# Mutating a nanobody against a Lasiodiplodia AA1-like protein

The target was an AA1-like domain-containing protein from Lasiodiplodia.

Target sequence: MKFITAAAATAAAALLNAAAALAPPTPSSDPSVVATYLIQDFLIGFVDNVVSFKVGMINGETAAECSTSGSAVVSNQSYTCNNSYFSFTLDTDELPFNLTLRENWDQGPIAGSTLIFYHSQNVVIQLRYVE

Starting nanobody, numbered sequentially: QVQLQESGGGLVQAGGSLRLSCAASGSISSIDFLDWDRQAPGKQRELVATITGNGKALYADSVKGRFTISRDNAKNTVYLQMNSLKPEDTAVYYCNALYPRGSGDYDDYWGQGTQVTVSS

Structure prediction before any mutation:
Amino acid sequence: MKFITAAAATAAAALLNAAAALAPPTPSSDPSVVATYLIQDFLIGFVDNVVSFKVGMINGETAAECSTSGSAVVSNQSYTCNNSYFSFTLDTDELPFNLTLRENWDQGPIAGSTLIFYHSQNVVIQLRYVE
Amino acid sequence: QVQLQESGGGLVQAGGSLRLSCAASGSISSIDFLDWDRQAPGKQRELVATITGNGKALYADSVKGRFTISRDNAKNTVYLQMNSLKPEDTAVYYCNALYPRGSGDYDDYWGQGTQVTVSS
């Protein structure tokens, strides 16, 4: 039995309660969705100006680790992850925050956005070709 | 470790104002999120407002324009000015401080709460 933190359990329960939208449908249940990832271990600190998270695959592997530090996150600035195929923007002007993930895909770039709070864990993000 | 104590709650008529205070036992300048949450009977606790470590104030939609969060680092105190109060604002209000721990976790500390009752 896993001890999911109150914030993680709430986010996971909300995602599972909306599980028809989250329901581990095939990645092709919406044919426009090219990739589905989990945003994991999301952390933001404004004192030390840090953002970090993992891009998790449904199979449990990590596709990328994304972070920034040293300067306040600028809402319209793109930040490259440790895997240079991935980059992100984070809009912190309102709650919940708006995280956009971009990936350079073989047939063109894909991107998607999700709303995220400062203790969110395992938030689903779905990426589509950028037109 | 920080201890938080709320004060300033009470009974007020609709349209009135209250100012809540949250006094911290130590410096608040290093705390990444200082939140006011509220919980009405039979409802889940909800975020009302937060002030970040760099001074950004953020609000739930239901209170935007009516509530103002602020901080006084010299007094290690966070305030919630509540104007144009409605019966729907009736709740226990909690102060909460969050420190990042790494790996997506936060240490959080809560006050005991202060009751706000808005009569029609």

Structures and binding effects alike were computed, with nothing measured at the bench.

## 1. G104Y

Gly104, in the nanobody's CDR3, made a backbone hydrogen bond to target Gln121. With tyrosine there, predicted affinity was essentially unchanged, and the starting design remained the running best. The ring lay against target Asp41 while the Gln121 bond disappeared, perhaps an even trade.

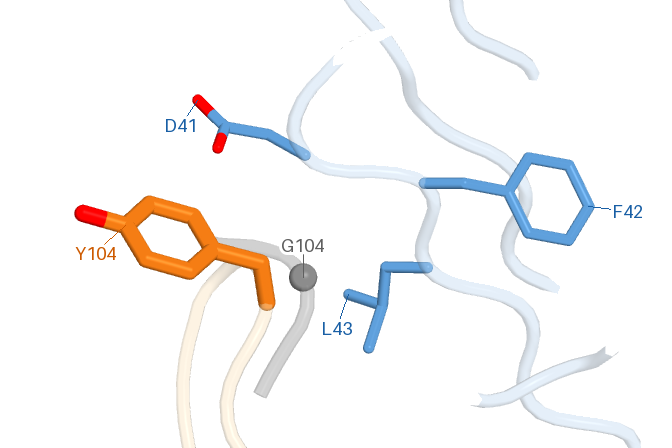
G104Y near target Asp41, Phe42 and Leu43, with the old side chain gray, the new one orange and target residues blue. These views use one predicted model apiece and draw its polar contacts as dashes; the text counts only contacts that most of the models share.

## 2. S30N

Ser30 in CDR1 only grazed target Val47. The mutation left predicted affinity about level and was not kept. Asparagine was equally peripheral, which probably explains the indifference, although the nanobody shifted and Gly104 lost its bond to target Gln121.

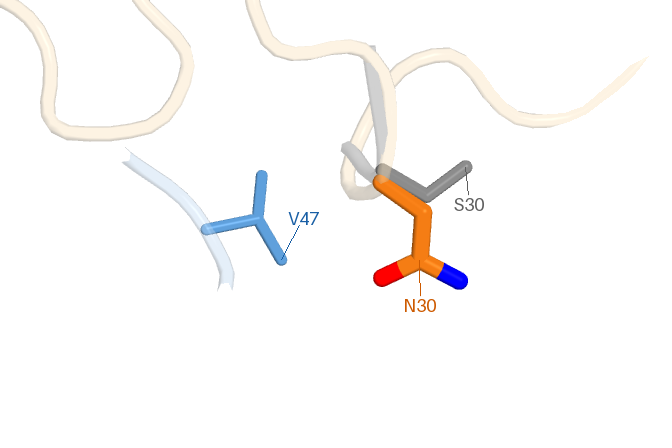
S30N beside target Val47.

## 3. F33W/N54W

Phe33 in CDR1 sat against target Ile44, Phe46 and Tyr118, and Asn54 in CDR2 also touched Phe46. Predicted affinity was far lower for this mutant, which was discarded. It could not be placed reliably on the target. Two indoles may have crowded Phe46, but neither could be blamed individually.

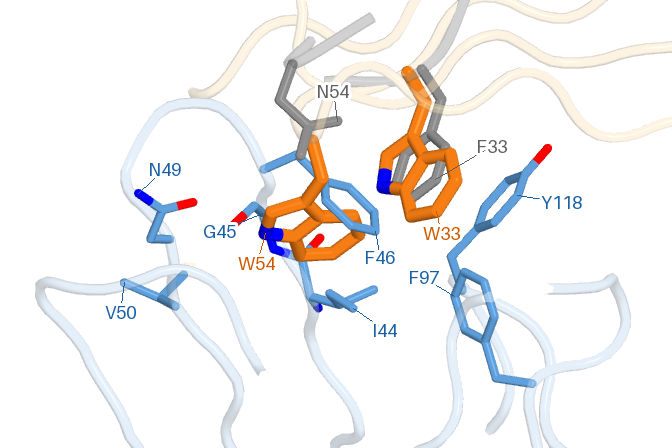
F33W/N54W laid onto the earlier pose, near target Ile44, Phe46 and Tyr118.

## 4. N54L

Here Asn54, resting on target Phe46, was changed alone. Predicted affinity came out lower, so asparagine stayed. Leucine still reached Phe46, and the contacts did not explain the loss.

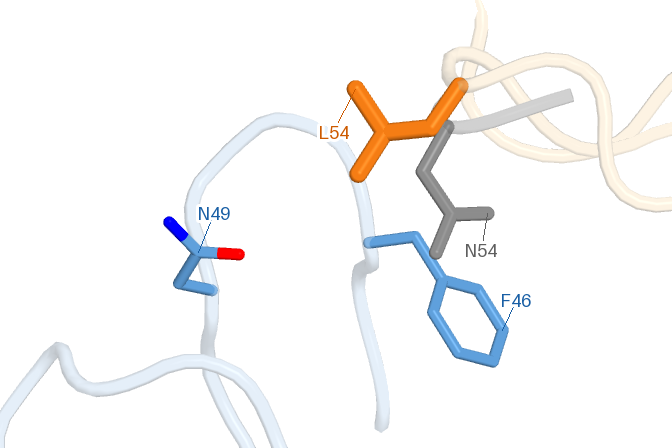
N54L with target Phe46 and Asn49.

## 5. F33L/Y106N

Phe33 contacted target Ile44, Phe46 and Tyr118. Tyr106 in CDR3 lay against target Tyr118 and His119 and hydrogen-bonded to the backbone of Ile44 and Tyr118. Replacing both gave lower predicted affinity, and the running best stood. No dependable binding mode emerged, plausibly because two aromatic rings had been removed together.

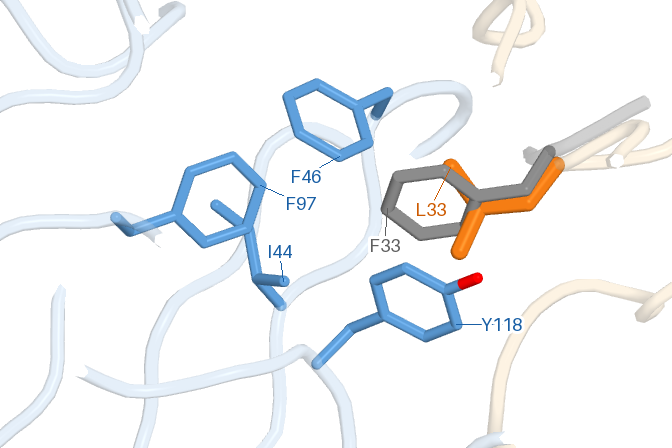
The F33L mutation among target Ile44, Phe46, Phe97 and Tyr118.

## 6. F33A/L98D

This mutant paired alanine at the Phe33 site with a change to CDR3 Leu98, which touched target Tyr118 and His119. Predicted affinity hardly moved, and neither mutation was retained.

Ala33 reached only target Phe46, and Asp98 just brushed His119. The nanobody resettled, with Asp32 gaining contact with target Phe46 and framework Leu47 with target Leu95, while other contacts lapsed, including the hydrogen bond from Asp35 to target Tyr118. That rearrangement may have compensated for the lost hydrophobic bulk.

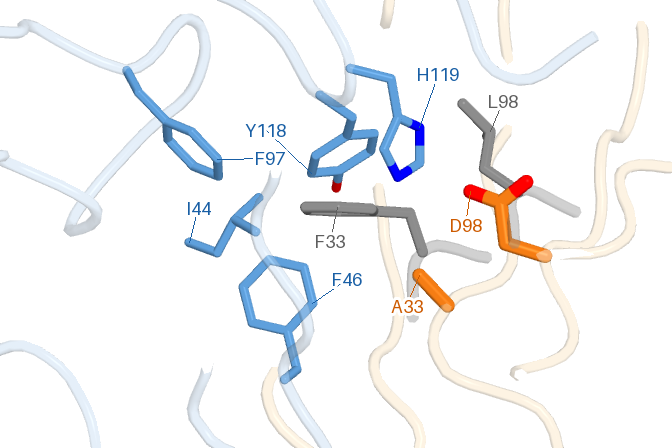
F33A/L98D near target Phe46, Tyr118 and His119.

## 7. D35R

Asp35 in CDR1 hydrogen-bonded to target Tyr118. Reversing its charge made no real difference to predicted affinity, so the starting design continued. Arginine preserved the bond and reached target Phe117. The pose moved, adding contacts with target Phe46 and Leu95 but breaking the CDR3 bonds from Gly104 and Tyr106. Gains and losses apparently cancelled.

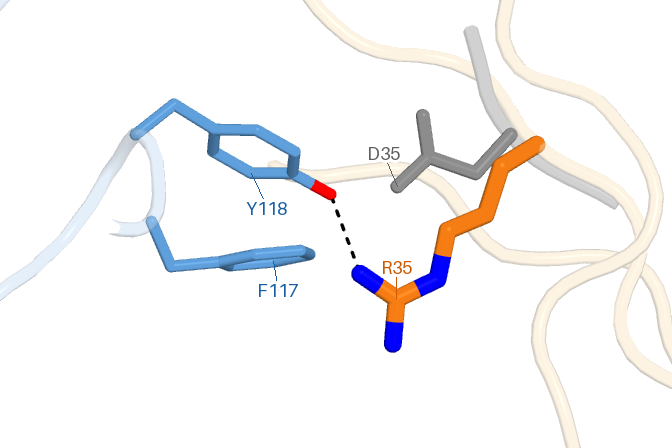
D35R with target Phe117 and Tyr118.

## 8. P100V

Pro100 in CDR3 rested against target Leu43. Predicted affinity was higher with valine, and this mutant became the running best. Val100 kept the Leu43 contact, nanobody Leu47 picked up target Phe117, and Gly104 released target Gln121. A branched hydrophobe may fit Leu43 better, or removing proline may have relaxed the loop; the contacts did not settle which.

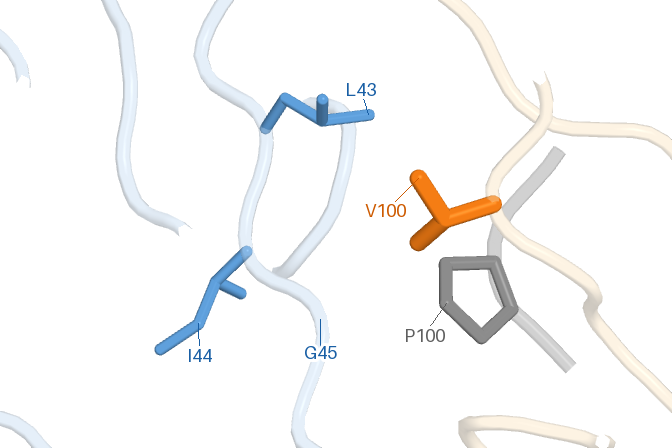
P100V alongside target Leu43, Ile44 and Gly45.

## 9. F33Y

This mutation added a hydroxyl to Phe33, the ring contacting target Ile44, Phe46 and Tyr118. The result was higher predicted affinity, and F33Y joined P100V in the running best.

Tyr33 retained those contacts and hydrogen-bonded to the backbone of target Ile44, which nanobody Tyr106 no longer did. Tyr106 now bonded to target His119, and Thr50 to target Tyr118, though Lys56 lost its salt bridge to target Asp93. The likely benefit was a polar anchor added without sacrificing aromatic packing.

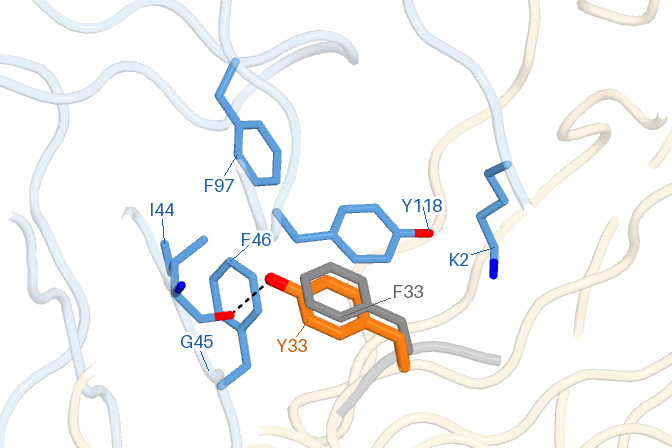
F33Y among target Ile44, Phe46 and Tyr118.

## 10. G104H

In the running best, Gly104 only skimmed target Asp41, Leu43 and Ser52. Histidine gave lower predicted affinity and was dropped. It touched target Asp41, Ser52 and Phe53 and made hydrogen bonds with Asp41 and Ser52, but Asp35 lost its packing against target Tyr118, and Thr50 its bond to the same residue. Gains at the edge may not have repaid losses nearer the centre.

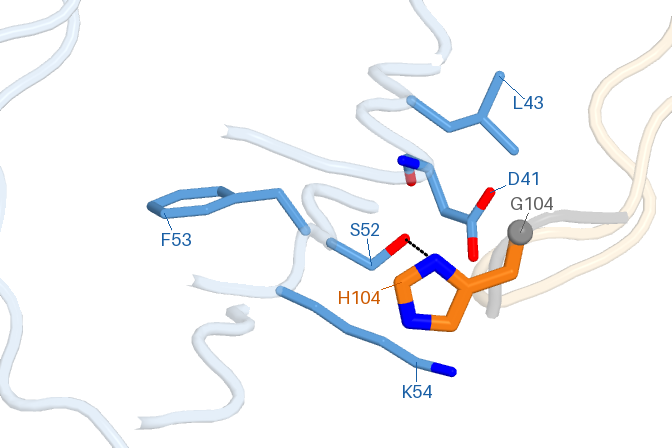
G104H near target Asp41, Ser52 and Phe53.

## 11. L58Y/L98F

Leu58 in CDR2 lay against target Glu94, Leu95 and Phe97, while Leu98 by now made only slight contact with target Tyr118 and His119. Together the mutations produced higher predicted affinity, and both entered the running best.

Tyr58 kept the leucine's partners and added a hydrogen bond to the backbone of target Thr92. Phe98 fitted against target Leu43, Tyr118 and His119, and Val100 reached target Val50, although Thr50's bond to target Tyr118 was lost. The larger rings probably filled space that the leucines had left open, but their separate contributions were unknown.

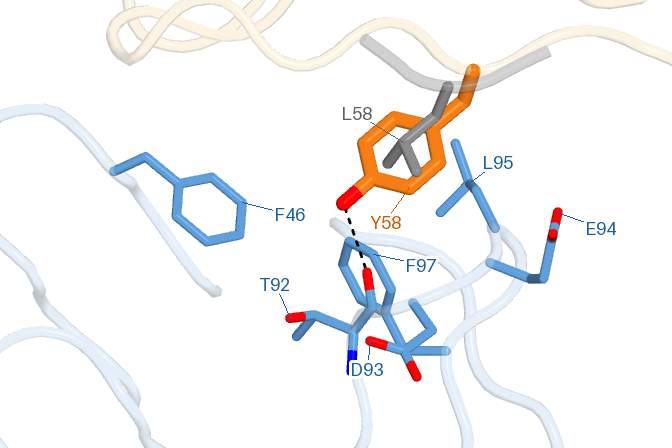
The L58Y mutation with target Thr92, Glu94, Leu95 and Phe97.

## 12. D32S

Asp32 in CDR1 nestled against target Gly45 and Val47 and hydrogen-bonded to the backbone of Phe46 and Val47. With serine, predicted affinity was much lower, and the mutation was rejected. The mutant's position on the target was uncertain. A carboxylate is well suited to accepting bonds from neighbouring backbone amides, and the shorter serine presumably could not do the same.

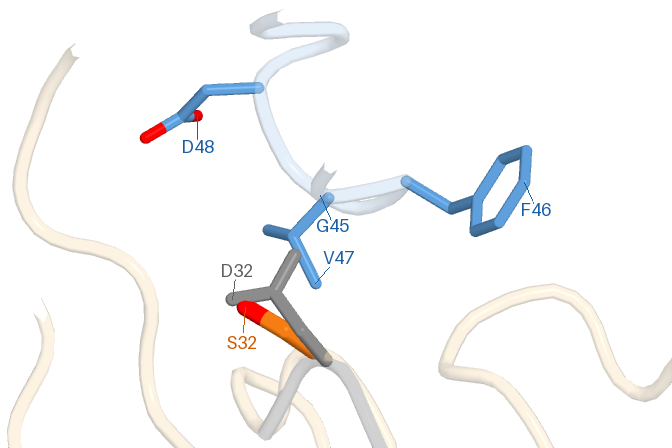
D32S laid onto the earlier pose, beside target Gly45, Phe46 and Val47.

## 13. Y33M

Tyr33 combined a bond to the target's Ile44 backbone with ring contacts to Ile44, Phe46 and Tyr118. Predicted affinity was far lower with methionine, so tyrosine stayed. No trustworthy complex was modelled. Losing both ring and hydroxyl was the likely cause, though alanine had been tolerated here alongside L98D, in an earlier background and a shifted pose.

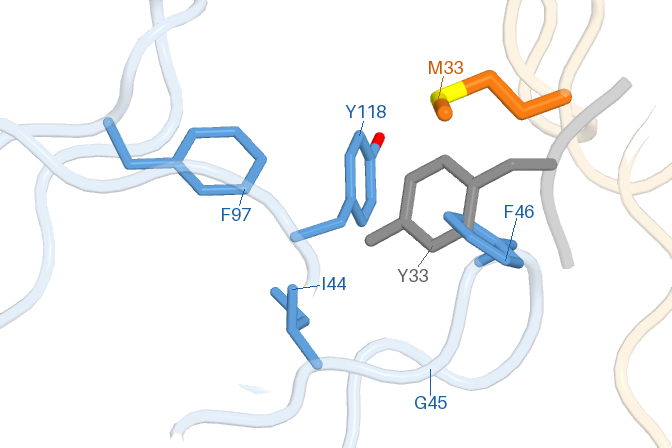
Y33M near target Ile44, Phe46 and Tyr118.

## 14. Y106Q

Tyr106 now lay against target Leu43 and His119 and hydrogen-bonded to the latter. Glutamine left predicted affinity lower and was not carried forward. It held only Leu43, and as the nanobody moved, Val100 gained target Ile44 while Gly104 lost a backbone bond to target Ser52. A flexible amide seemed a poor substitute for the ring at His119.

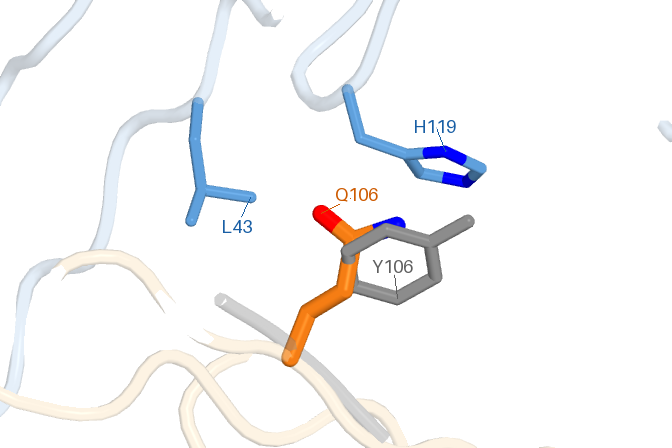
Y106Q with target Leu43 and His119, the old nanobody laid onto the new pose.

## 15. Y106L

The same tyrosine, spanning target Leu43 and His119, was changed to leucine. This time predicted affinity was much lower, and the running best was unchanged. Leucine touched both partners but could not hydrogen-bond to His119. The pose shifted, separating Phe98 from target Leu43 and Gly104 from target Ser52. Taken with glutamine, this suggested that the site favored a ring and a polar tip together.

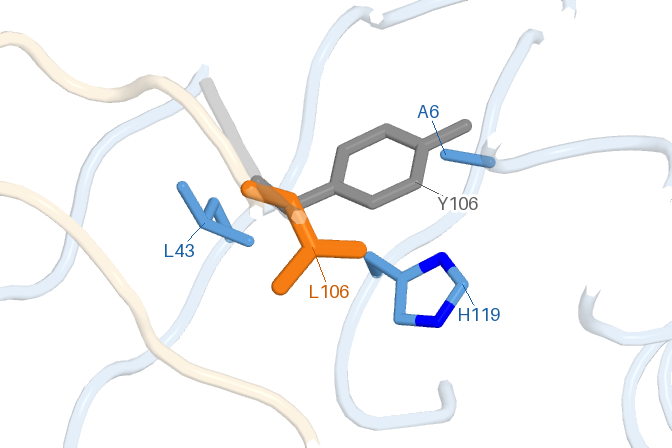
Y106L with target Leu43 and His119, the old nanobody laid onto the new pose.

## 16. K56H

Lys56 in CDR2 hydrogen-bonded to the backbone of target Thr92 and Asp93. Far lower predicted affinity followed the change, and lysine was retained. Histidine found no consistent partner, and the nanobody was displaced. It probably lacked the reach and positive charge that suited lysine to this acidic loop.

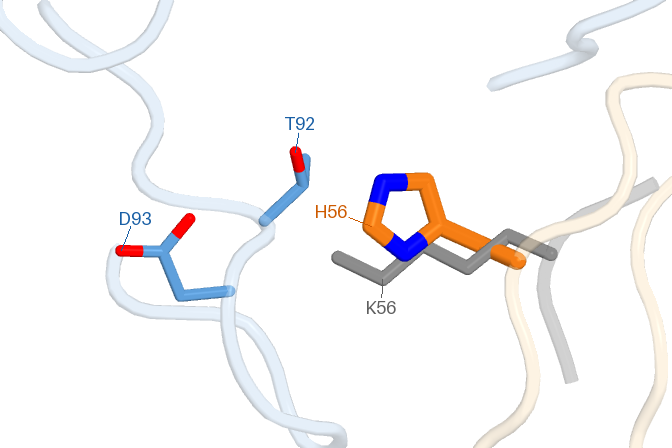
K56H beside target Thr92 and Asp93.

## 17. Y33M/D105V

Methionine again replaced Tyr33 at target Ile44, Phe46 and Tyr118, now with a change to CDR3 Asp105, which just brushed target Leu43. Predicted affinity was much lower, and the mutant was set aside. Its binding mode was unresolved. Y33M alone had behaved similarly, so D105V evidently offered no rescue, and its own effect remained unknown.

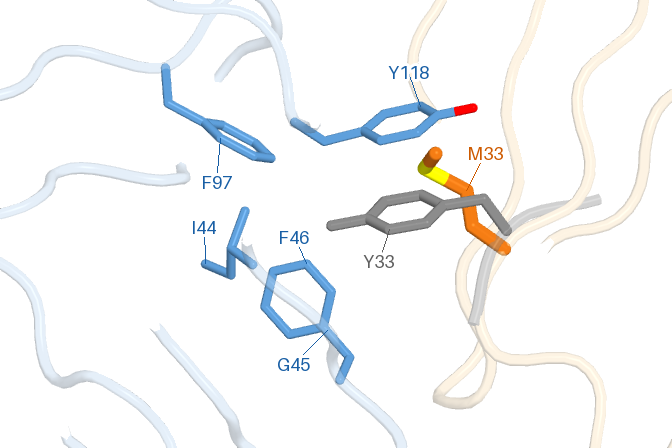
The Y33M mutation laid onto the earlier pose, near target Ile44, Phe46 and Tyr118.

## The final design and the target's preferences

The best design overall was mutant 11, carrying F33Y/L58Y/L98F/P100V. Its predicted affinity was far higher than the starting nanobody's, and its interface was modelled with confidence.

Final sequence: QVQLQESGGGLVQAGGSLRLSCAASGSISSIDYLDWDRQAPGKQRELVATITGNGKAYYADSVKGRFTISRDNAKNTVYLQMNSLKPEDTAVYYCNAFYVRGSGDYDDYWGQGTQVTVSS

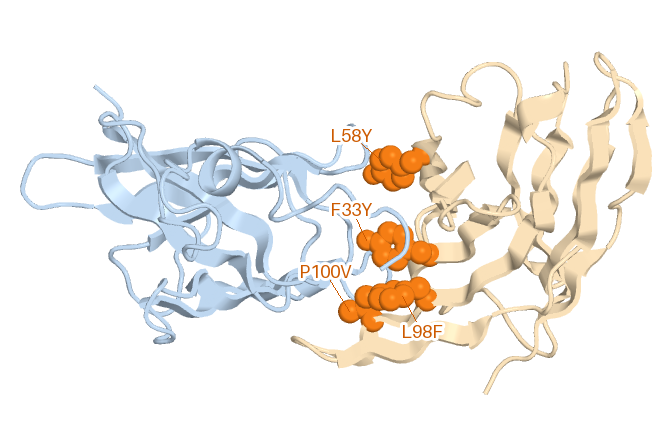
The final complex, with the target pale blue, the nanobody pale orange and the mutated side chains as orange spheres.

The predictions favored side chains that covered the target's hydrophobic surface while bonding to its backbone. Along target Ile44 to Val47, that meant aspartate at nanobody position 32 and tyrosine at 33. Around target Leu43, Tyr118 and His119, they favored valine at 100 and tyrosine at 106. The target's Thr92 to Phe97 stretch suited a long, positively charged lysine at 56. Tyrosine at 58 and phenylalanine at 98 were favored as a pair.

The changes to avoid, by these predictions, were shortening Asp32 or Lys56, swapping Tyr33 for methionine, removing the Tyr106 ring, and putting leucine at 54 or tryptophans at both 33 and 54. The mutations tried at 30, 35 and 104 brought no predicted gain, even when they added contacts.